Mutating an antibody Fv against the YafQ toxin

The target is the YafQ toxin protein from Burkholderiaceae: MTVVWLPRAVEQLLSIVDYISEDSPSAAIELARTIRAKADTLSAYPNRYRLGRVTGTRELVVRPNYIVVYRVAGEQVEILRVRHARKRDV

The starting Fv, with VH and VL each numbered sequentially: VH: EVQLVESGAEVKKPGSSVKVSCKASGYPFILYIYHWVRQAPGQGLEWMGGIDLLLHSTYYAQKFQGRVTITADESTSTAYMELSSLRSEDTAVYYCARYTVREPYRKIVWGQGTTVTVSS VL: QSALTQPASVSGSLGQSVTISCTGTSSDKGKVDGISWYQQHPGKAPNLMIYENRRQSGVSNRFSGSKSGNTASLTISGLQAEDEADYYCSSNYNLLYLVFGGGTKLTVL

Co-folded model of the target and the binder:
Amino acid sequence: MTVVWLPRAVEQLLSIVDYISEDSPSAAIELARTIRAKADTLSAYPNRYRLGRVTGTRELVVRPNYIVVYRVAGEQVEILRVRHARKRDV
Amino acid sequence: EVQLVESGAEVKKPGSSVKVSCKASGYPFILYIYHWVRQAPGQGLEWMGGIDLLLHSTYYAQKFQGRVTITADESTSTAYMELSSLRSEDTAVYYCARYTVREPYRKIVWGQGTTVTVSS
Amino acid sequence: QSALTQPASVSGSLGQSVTISCTGTSSDKGKVDGISWYQQHPGKAPNLMIYENRRQSGVSNRFSGSKSGNTASLTISGLQAEDEADYYCSSNYNLLYLVFGGGTKLTVL
Repeated sequence: MTVVWLPRAVEQLLSIVDYISEDSPSAAIELARTIRAKADTLSAYPNRYRLGRVTGTRELVVRPNYIVVYRVAGEQVEILRVRHARKRDV
Repeated sequence: EVQLVESGAEVKKPGSSVKVSCKASGYPFILYIYHWVRQAPGQGLEWMGGIDLLLHSTYYAQKFQGRVTITADESTSTAYMELSSLRSEDTAVYYCARYTVREPYRKIVWGQGTTVTVSS
Repeated sequence: QSALTQPASVSGSLGQSVTISCTGTSSDKGKVDGISWYQQHPGKAPNLMIYENRRQSGVSNRFSGSKSGNTASLTISGLQAEDEADYYCSSNYNLLYLVFGGGTKLTVL
């Protein structure tokens, strides 16, 4: 299976990383690489993680603060969104 | 201070390829998007494509799809643009530019430009 | 064909004001969000002047950016001879793709 990042997910990842890089460029790089590495495992384990709020999606938690929303579409895993998790975030 | 230094001017024959380099300094190379923009003599600015190093993603203007290849080397903090099957209308100044996607911190920096002349 | 439309030329007299428009389409590629304004003198690289309504460091307060509906505007007040240049608007289509307007030649009379 191939992992494909949709444009909105790319924008969201870059926005998060750019925000963190104001205080710590090394922390921003490390976070981005961690998110990408964990998303890459979806090629082997597409159904491992919990069901998402939207039908047909799943959620991969990367550190308690970040959520990768994805779906399995044929032979591809599509990364739809990357968002910061909050206590009351939906 | 952030700087983008491009490679020197080139004269090329039709049908050949050119590879322009863009060396970044000042901040971590992989945190930004690096774009390529050209300007033919007497013409406007024309976006060719760009690269994001965190995801190894490239984005191309449809006009250049299939002829342009954008790459980067993290170890040297250098982005590259290669344009193949050159024609005389590819004579232009080629700029690299560093962009960020986040407002309010749009730290846009441009290289000095690389003149590419395509002539017989 | 650019998704951002600029007039080919504008002119104004010394000391007057001039406005250069940058009009998008209703499509995603023609949005006027995140508009940058560049000044380019002959033989020189483009120089970023304004992002949205924010002037870059060293840019005179005679330059201002604004937006109304699907049109962004660059206003130059107190025109000086050195303001004679080409001006480009640019937008980040979906934040990853760049779009440039066709450019506007400003003539100072």

None of these binders has been made or assayed; structures and outcomes alike are predictions.

Design 1 is VH T100->L + VH R102->D. Its predicted affinity falls far below that of the starting Fv. In CDR-H3, VH T100 hydrogen-bonds to target D18, while VH R102 forms salt bridges with target D18 and E22. The variant cannot be placed reliably on the target. A likely cause is that it removes a hydroxyl and turns a positive charge negative beside two acidic residues, though the two effects cannot be separated.

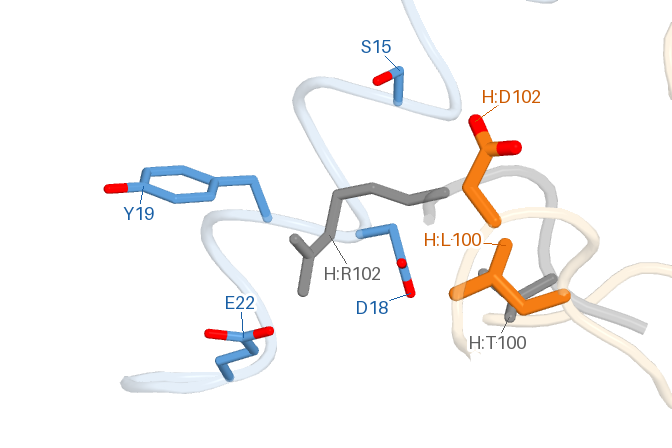
VH T100->L + VH R102->D laid onto the earlier pose, with old side chains gray, new ones orange, and target S15, D18, Y19 and E22 blue. These views use one predicted model apiece and draw its polar contacts as dashes; the text follows the consensus of the predictions, so the two can differ.

Design 2 is VH L31->A + VH D52->T. Versus the starting Fv, it is predicted to be about as good a binder. In CDR-H1, VH L31 rests against target P25 and I29, whereas the smaller alanine meets target V17. In CDR-H2, VH D52 lies against target L14, and the threonine only grazes target V10 and L14. The exchange appears roughly even, and the starting Fv stays.

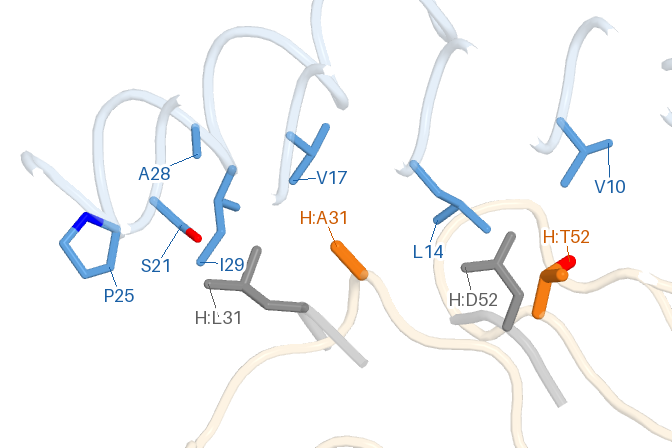
VH L31->A + VH D52->T with target V10, L14, V17, P25 and I29.

Design 3 is VH Y105->D. With this mutation, computed binding stays about where it was. Neither side chain at this CDR-H3 position holds a lasting contact with the target, which may be why an added negative charge is tolerated here. The mutation is not kept.

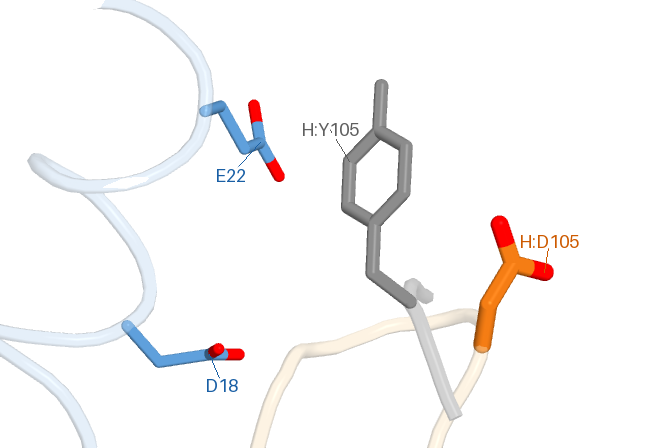
VH Y105->D with target D18 and E22.

Design 4 is VH L31->A + VH I108->E. Its predicted affinity stays about level with the start. VH A31 again trades target P25 and I29 for V17, and VH position 108 has no stable contact before or after. Elsewhere, VH P28 reaches target S21 and VH T100 hydrogen-bonds to the backbone of target L14, while VH V101 leaves that leucine. Neither mutation is adopted.

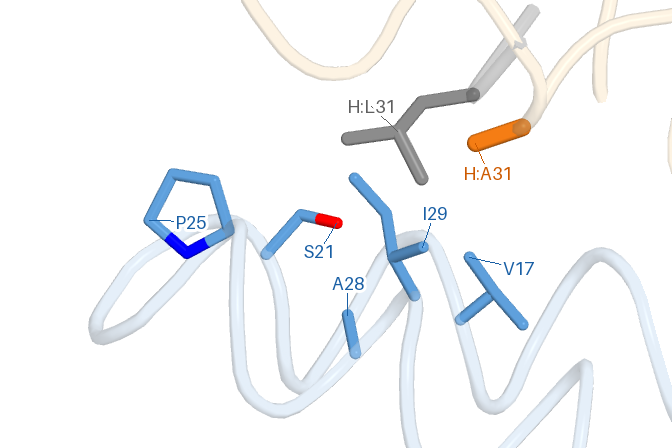
VH L31->A with target V17, S21, P25 and I29.

Design 5 is VH L31->A + VL L95->I. Versus the starting Fv, it is predicted to be the stronger binder. VH A31 meets target V17 as before. In CDR-L3, VL L95 touches only target E11, but the isoleucine also reaches the hydrophobic V10 and L14 on the same helix. VH R106 gains a salt bridge to target E11, while VH V101 loses target L14 and VL L96 loses target V10. Since both earlier pairs containing VH A31 were neutral, the differently branched isoleucine is the likelier contributor, although it is not tested alone. This becomes the best design so far, and both mutations carry forward.

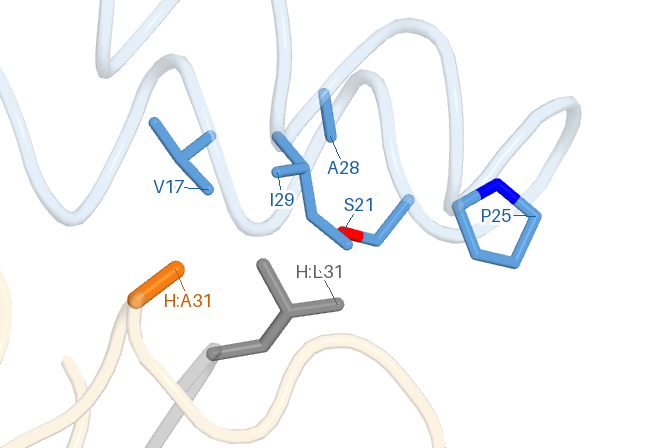
VH L31->A with target V17, P25, A28 and I29.

Design 6 is VH A31->P + VH V101->I. If these mutations are made in the best design so far, predicted binding goes down. The proline contacts target I29 instead of V17, and the isoleucine contacts target L14 and S15 instead of E11. The Fv shifts, separating VH Y27 from target P25, VH P28 from target I29, and VL I95 from target V10. A stiffer CDR-H1 or a bulkier CDR-H3 could be responsible. Both mutations are dropped.

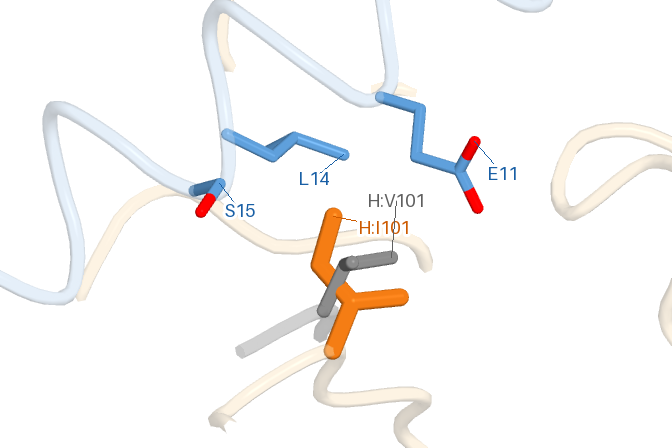
VH V101->I with target E11, L14 and S15.

Design 7 is VH R102->S + VL N92->K. Its predicted affinity falls relative to design 5. Serine can hydrogen-bond to target D18, but gives up the arginine's salt bridges to target D18 and E22 and its contact with target Y19. VL N92 only brushes target E11, and the lysine finds no steady partner. Lost charge pairing is the more plausible cause, and design 5 stands.

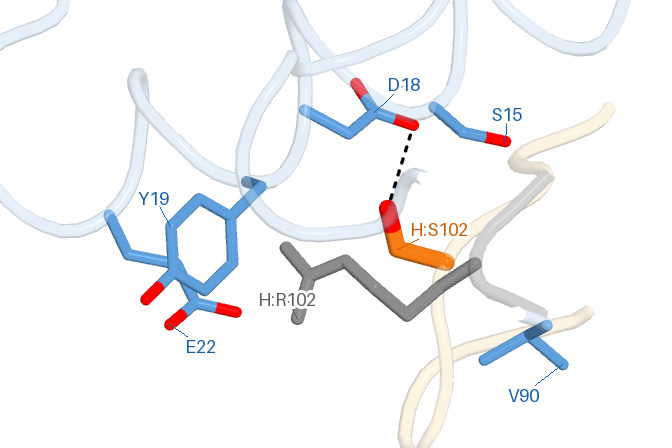
VH R102->S with target S15, D18, Y19 and E22.

Design 8 is VH R102->Y. Versus design 5, it is predicted to be a much weaker binder. Tyrosine still lies against target D18 but forms no salt bridges, and new contacts from VL L96 to target P7 and V10 do not compensate. This single mutation suggests that the acidic patch needs a positive charge, which bulk cannot replace. The arginine stays.

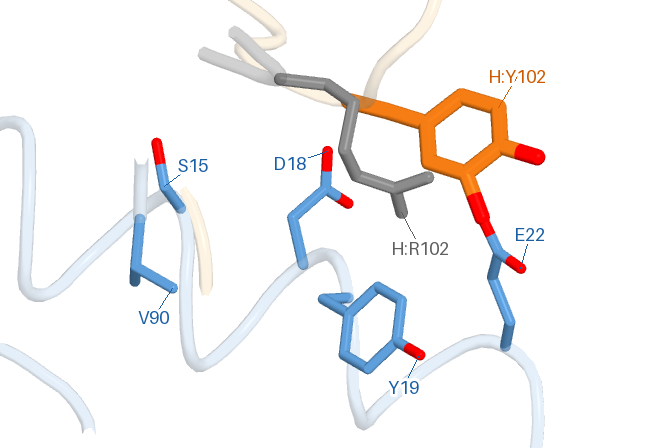
VH R102->Y with target S15, D18, Y19 and E22.

Design 9 is VH Y32->H + VL L98->W. With these mutations added to design 5, computed binding goes up. VH Y32 hydrogen-bonds to target D18, whereas the histidine merely skims target L14. Neither residue at VL position 98 holds a contact, so the direct contacts do not explain the gain. The effect may be indirect: VH L54, L55 and V101 now meet target V17, L13 and L14, respectively, although some contacts go, including the salt bridge from VH R106 to target E11. Both mutations enter the best design so far, with the credit unresolved.

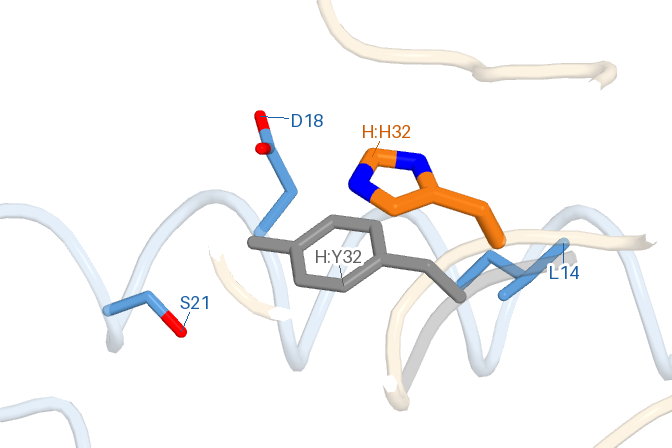
VH Y32->H with target L14, D18 and S21.

Design 10 is VH L54->Y + VH L55->G. Its predicted affinity falls sharply relative to design 9. In CDR-H2, VH L54 covers target L13, L14 and V17, and VH L55 sits against target W5, L13 and R36. The tyrosine keeps the first set and adds target A32 and R36, but glycine has no side chain to cover the second. The Fv moves and forms new polar contacts, including a salt bridge from VH D52 to target R36. These apparently cannot replace the lost hydrophobic fit, and the pair is discarded.

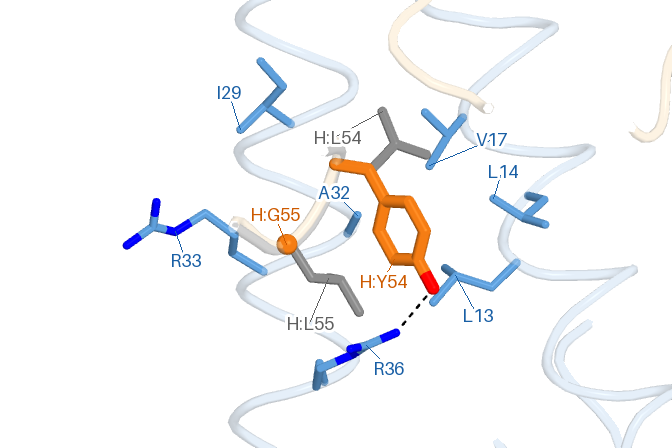
VH L54->Y + VH L55->G, with the old binder laid onto the new pose, beside target L13, L14, V17, R33 and R36.

Design 11 is VH L54->E + VL L96->Y. Versus design 9, it is expected to be a far weaker binder. No dependable bound structure emerges, so only the old contacts offer clues. Glutamate would bring a charge against the nonpolar target L13, L14 and V17, and tyrosine might crowd target P7 and V10, where VL L96 sits. Either could be costly, and neither is kept.

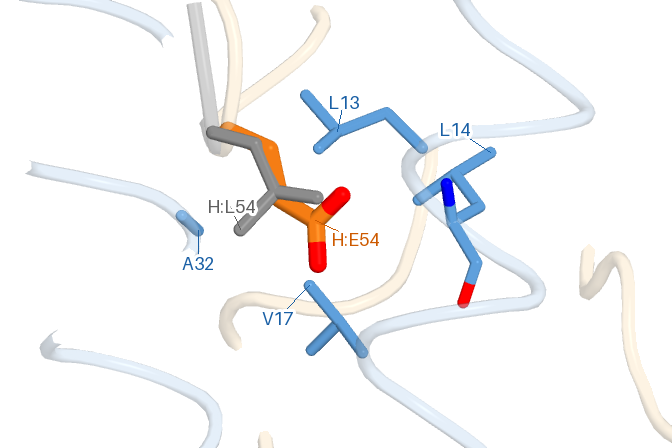
VH L54->E laid onto the earlier pose, with target L13, L14, V17 and A32.

Design 12 is VH L55->M. If this mutation is made in design 9, predicted binding goes down steeply. Methionine still touches target W5 and makes a backbone hydrogen bond with target R36, but loses the leucine's packing against target L13 and R36. Hydrophobicity alone seems insufficient: a branched leucine probably fills this site better than a flexible, unbranched chain. The leucine stays.

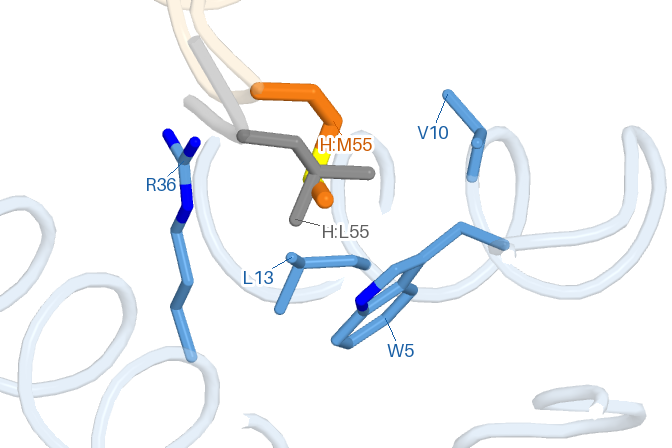
VH L55->M with target W5, V10, L13 and R36.

Design 13 is VH I30->Q + VH H32->L. Its predicted affinity falls far below that of design 9. The local contacts explain little, since glutamine still meets target I29 and leucine, like histidine, only grazes target L14. However, the Fv settles differently. VH L54 gains target A32 but loses target L13 and its backbone hydrogen bond with target R36, and VL N94 leaves target P7. These CDR-H1 residues may help seat the other loops. Both mutations are dropped.

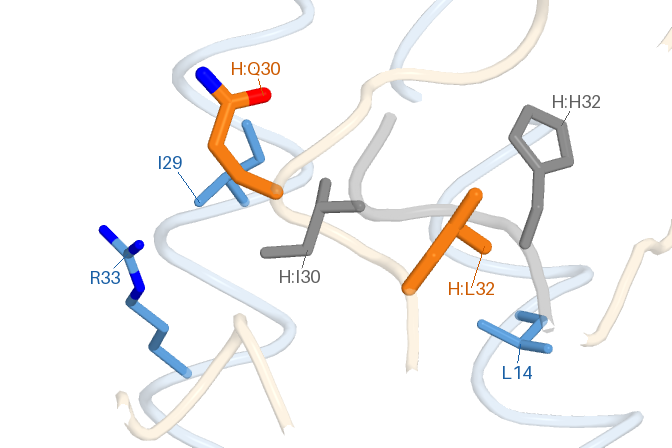
VH I30->Q + VH H32->L with target L14, I29 and R33.

Design 14 is VH L54->I + VL Y93->R. Versus design 9, it is predicted to bind about equally well. Isoleucine covers the same target L13, L14 and V17, without the backbone hydrogen bond to target R36. VL position 93 has no persistent contact in either form. Preserving the aliphatic packing appears to be enough to hold level, and design 9 remains the best design so far.

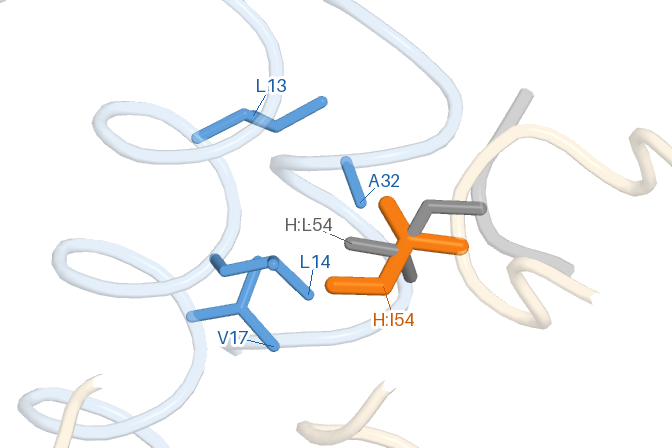
VH L54->I with target L13, L14, V17 and A32.

Design 15 is VH P28->L. With this mutation in design 9, computed binding goes up. The CDR-H1 proline has no steady contact in that design, while leucine lightly touches target V17, S21, P25 and I29. The longer side chain may cover a little more of this mostly nonpolar surface, or removing proline may relax the loop; such light contacts leave the reason uncertain. VH L54 loses its backbone hydrogen bond with target R36, again suggesting that this bond is dispensable. The mutation is kept.

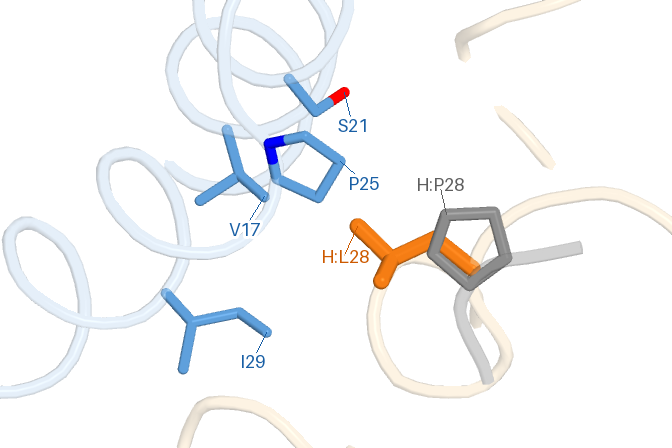
VH P28->L with target V17, S21, P25 and I29.

Design 15 is the best overall, with a confidently modelled interface and far better predicted binding than the start. It carries VH P28->L + VH L31->A + VH Y32->H + VL L95->I + VL L98->W.

Its sequence: VH: EVQLVESGAEVKKPGSSVKVSCKASGYLFIAHIYHWVRQAPGQGLEWMGGIDLLLHSTYYAQKFQGRVTITADESTSTAYMELSSLRSEDTAVYYCARYTVREPYRKIVWGQGTTVTVSS VL: QSALTQPASVSGSLGQSVTISCTGTSSDKGKVDGISWYQQHPGKAPNLMIYENRRQSGVSNRFSGSKSGNTASLTISGLQAEDEADYYCSSNYNILYWVFGGGTKLTVL

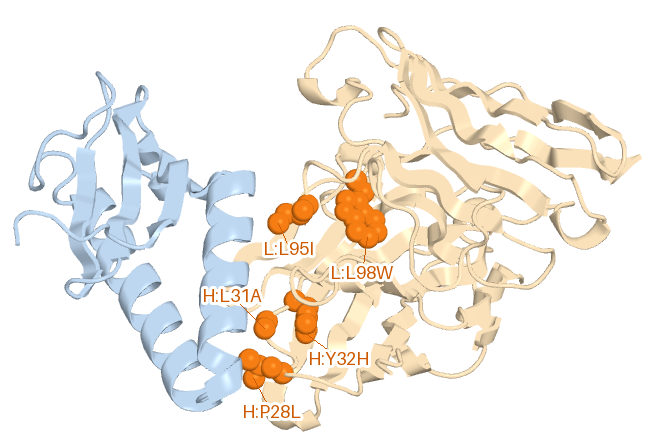
The whole final complex, with the target pale blue, the binder pale orange, and side chains that differ from the start as orange spheres.

The predictions favor a binder that covers the target's hydrophobic helical surface with branched aliphatic side chains and meets the neighboring acidic patch with a positive charge. That means leucine or isoleucine at VH 54 for target L13, L14 and V17, leucine at VH 55 for target W5, L13 and R36, and arginine at VH 102 for target D18. Around this core, they favor VL I95 and L96 over target P7, V10 and E11, and VH L28 and I30 near target I29. VH A31, VH H32 and VL W98, like VL I95, are supported only as members of pairs.

The predictions disfavor replacing VH R102 with a neutral or acidic residue, and replacing VH L55 even with methionine. On the weaker evidence of paired mutations, they also argue against a negative charge at VH 54 and against loop changes that unseat the Fv, even when new contacts appear.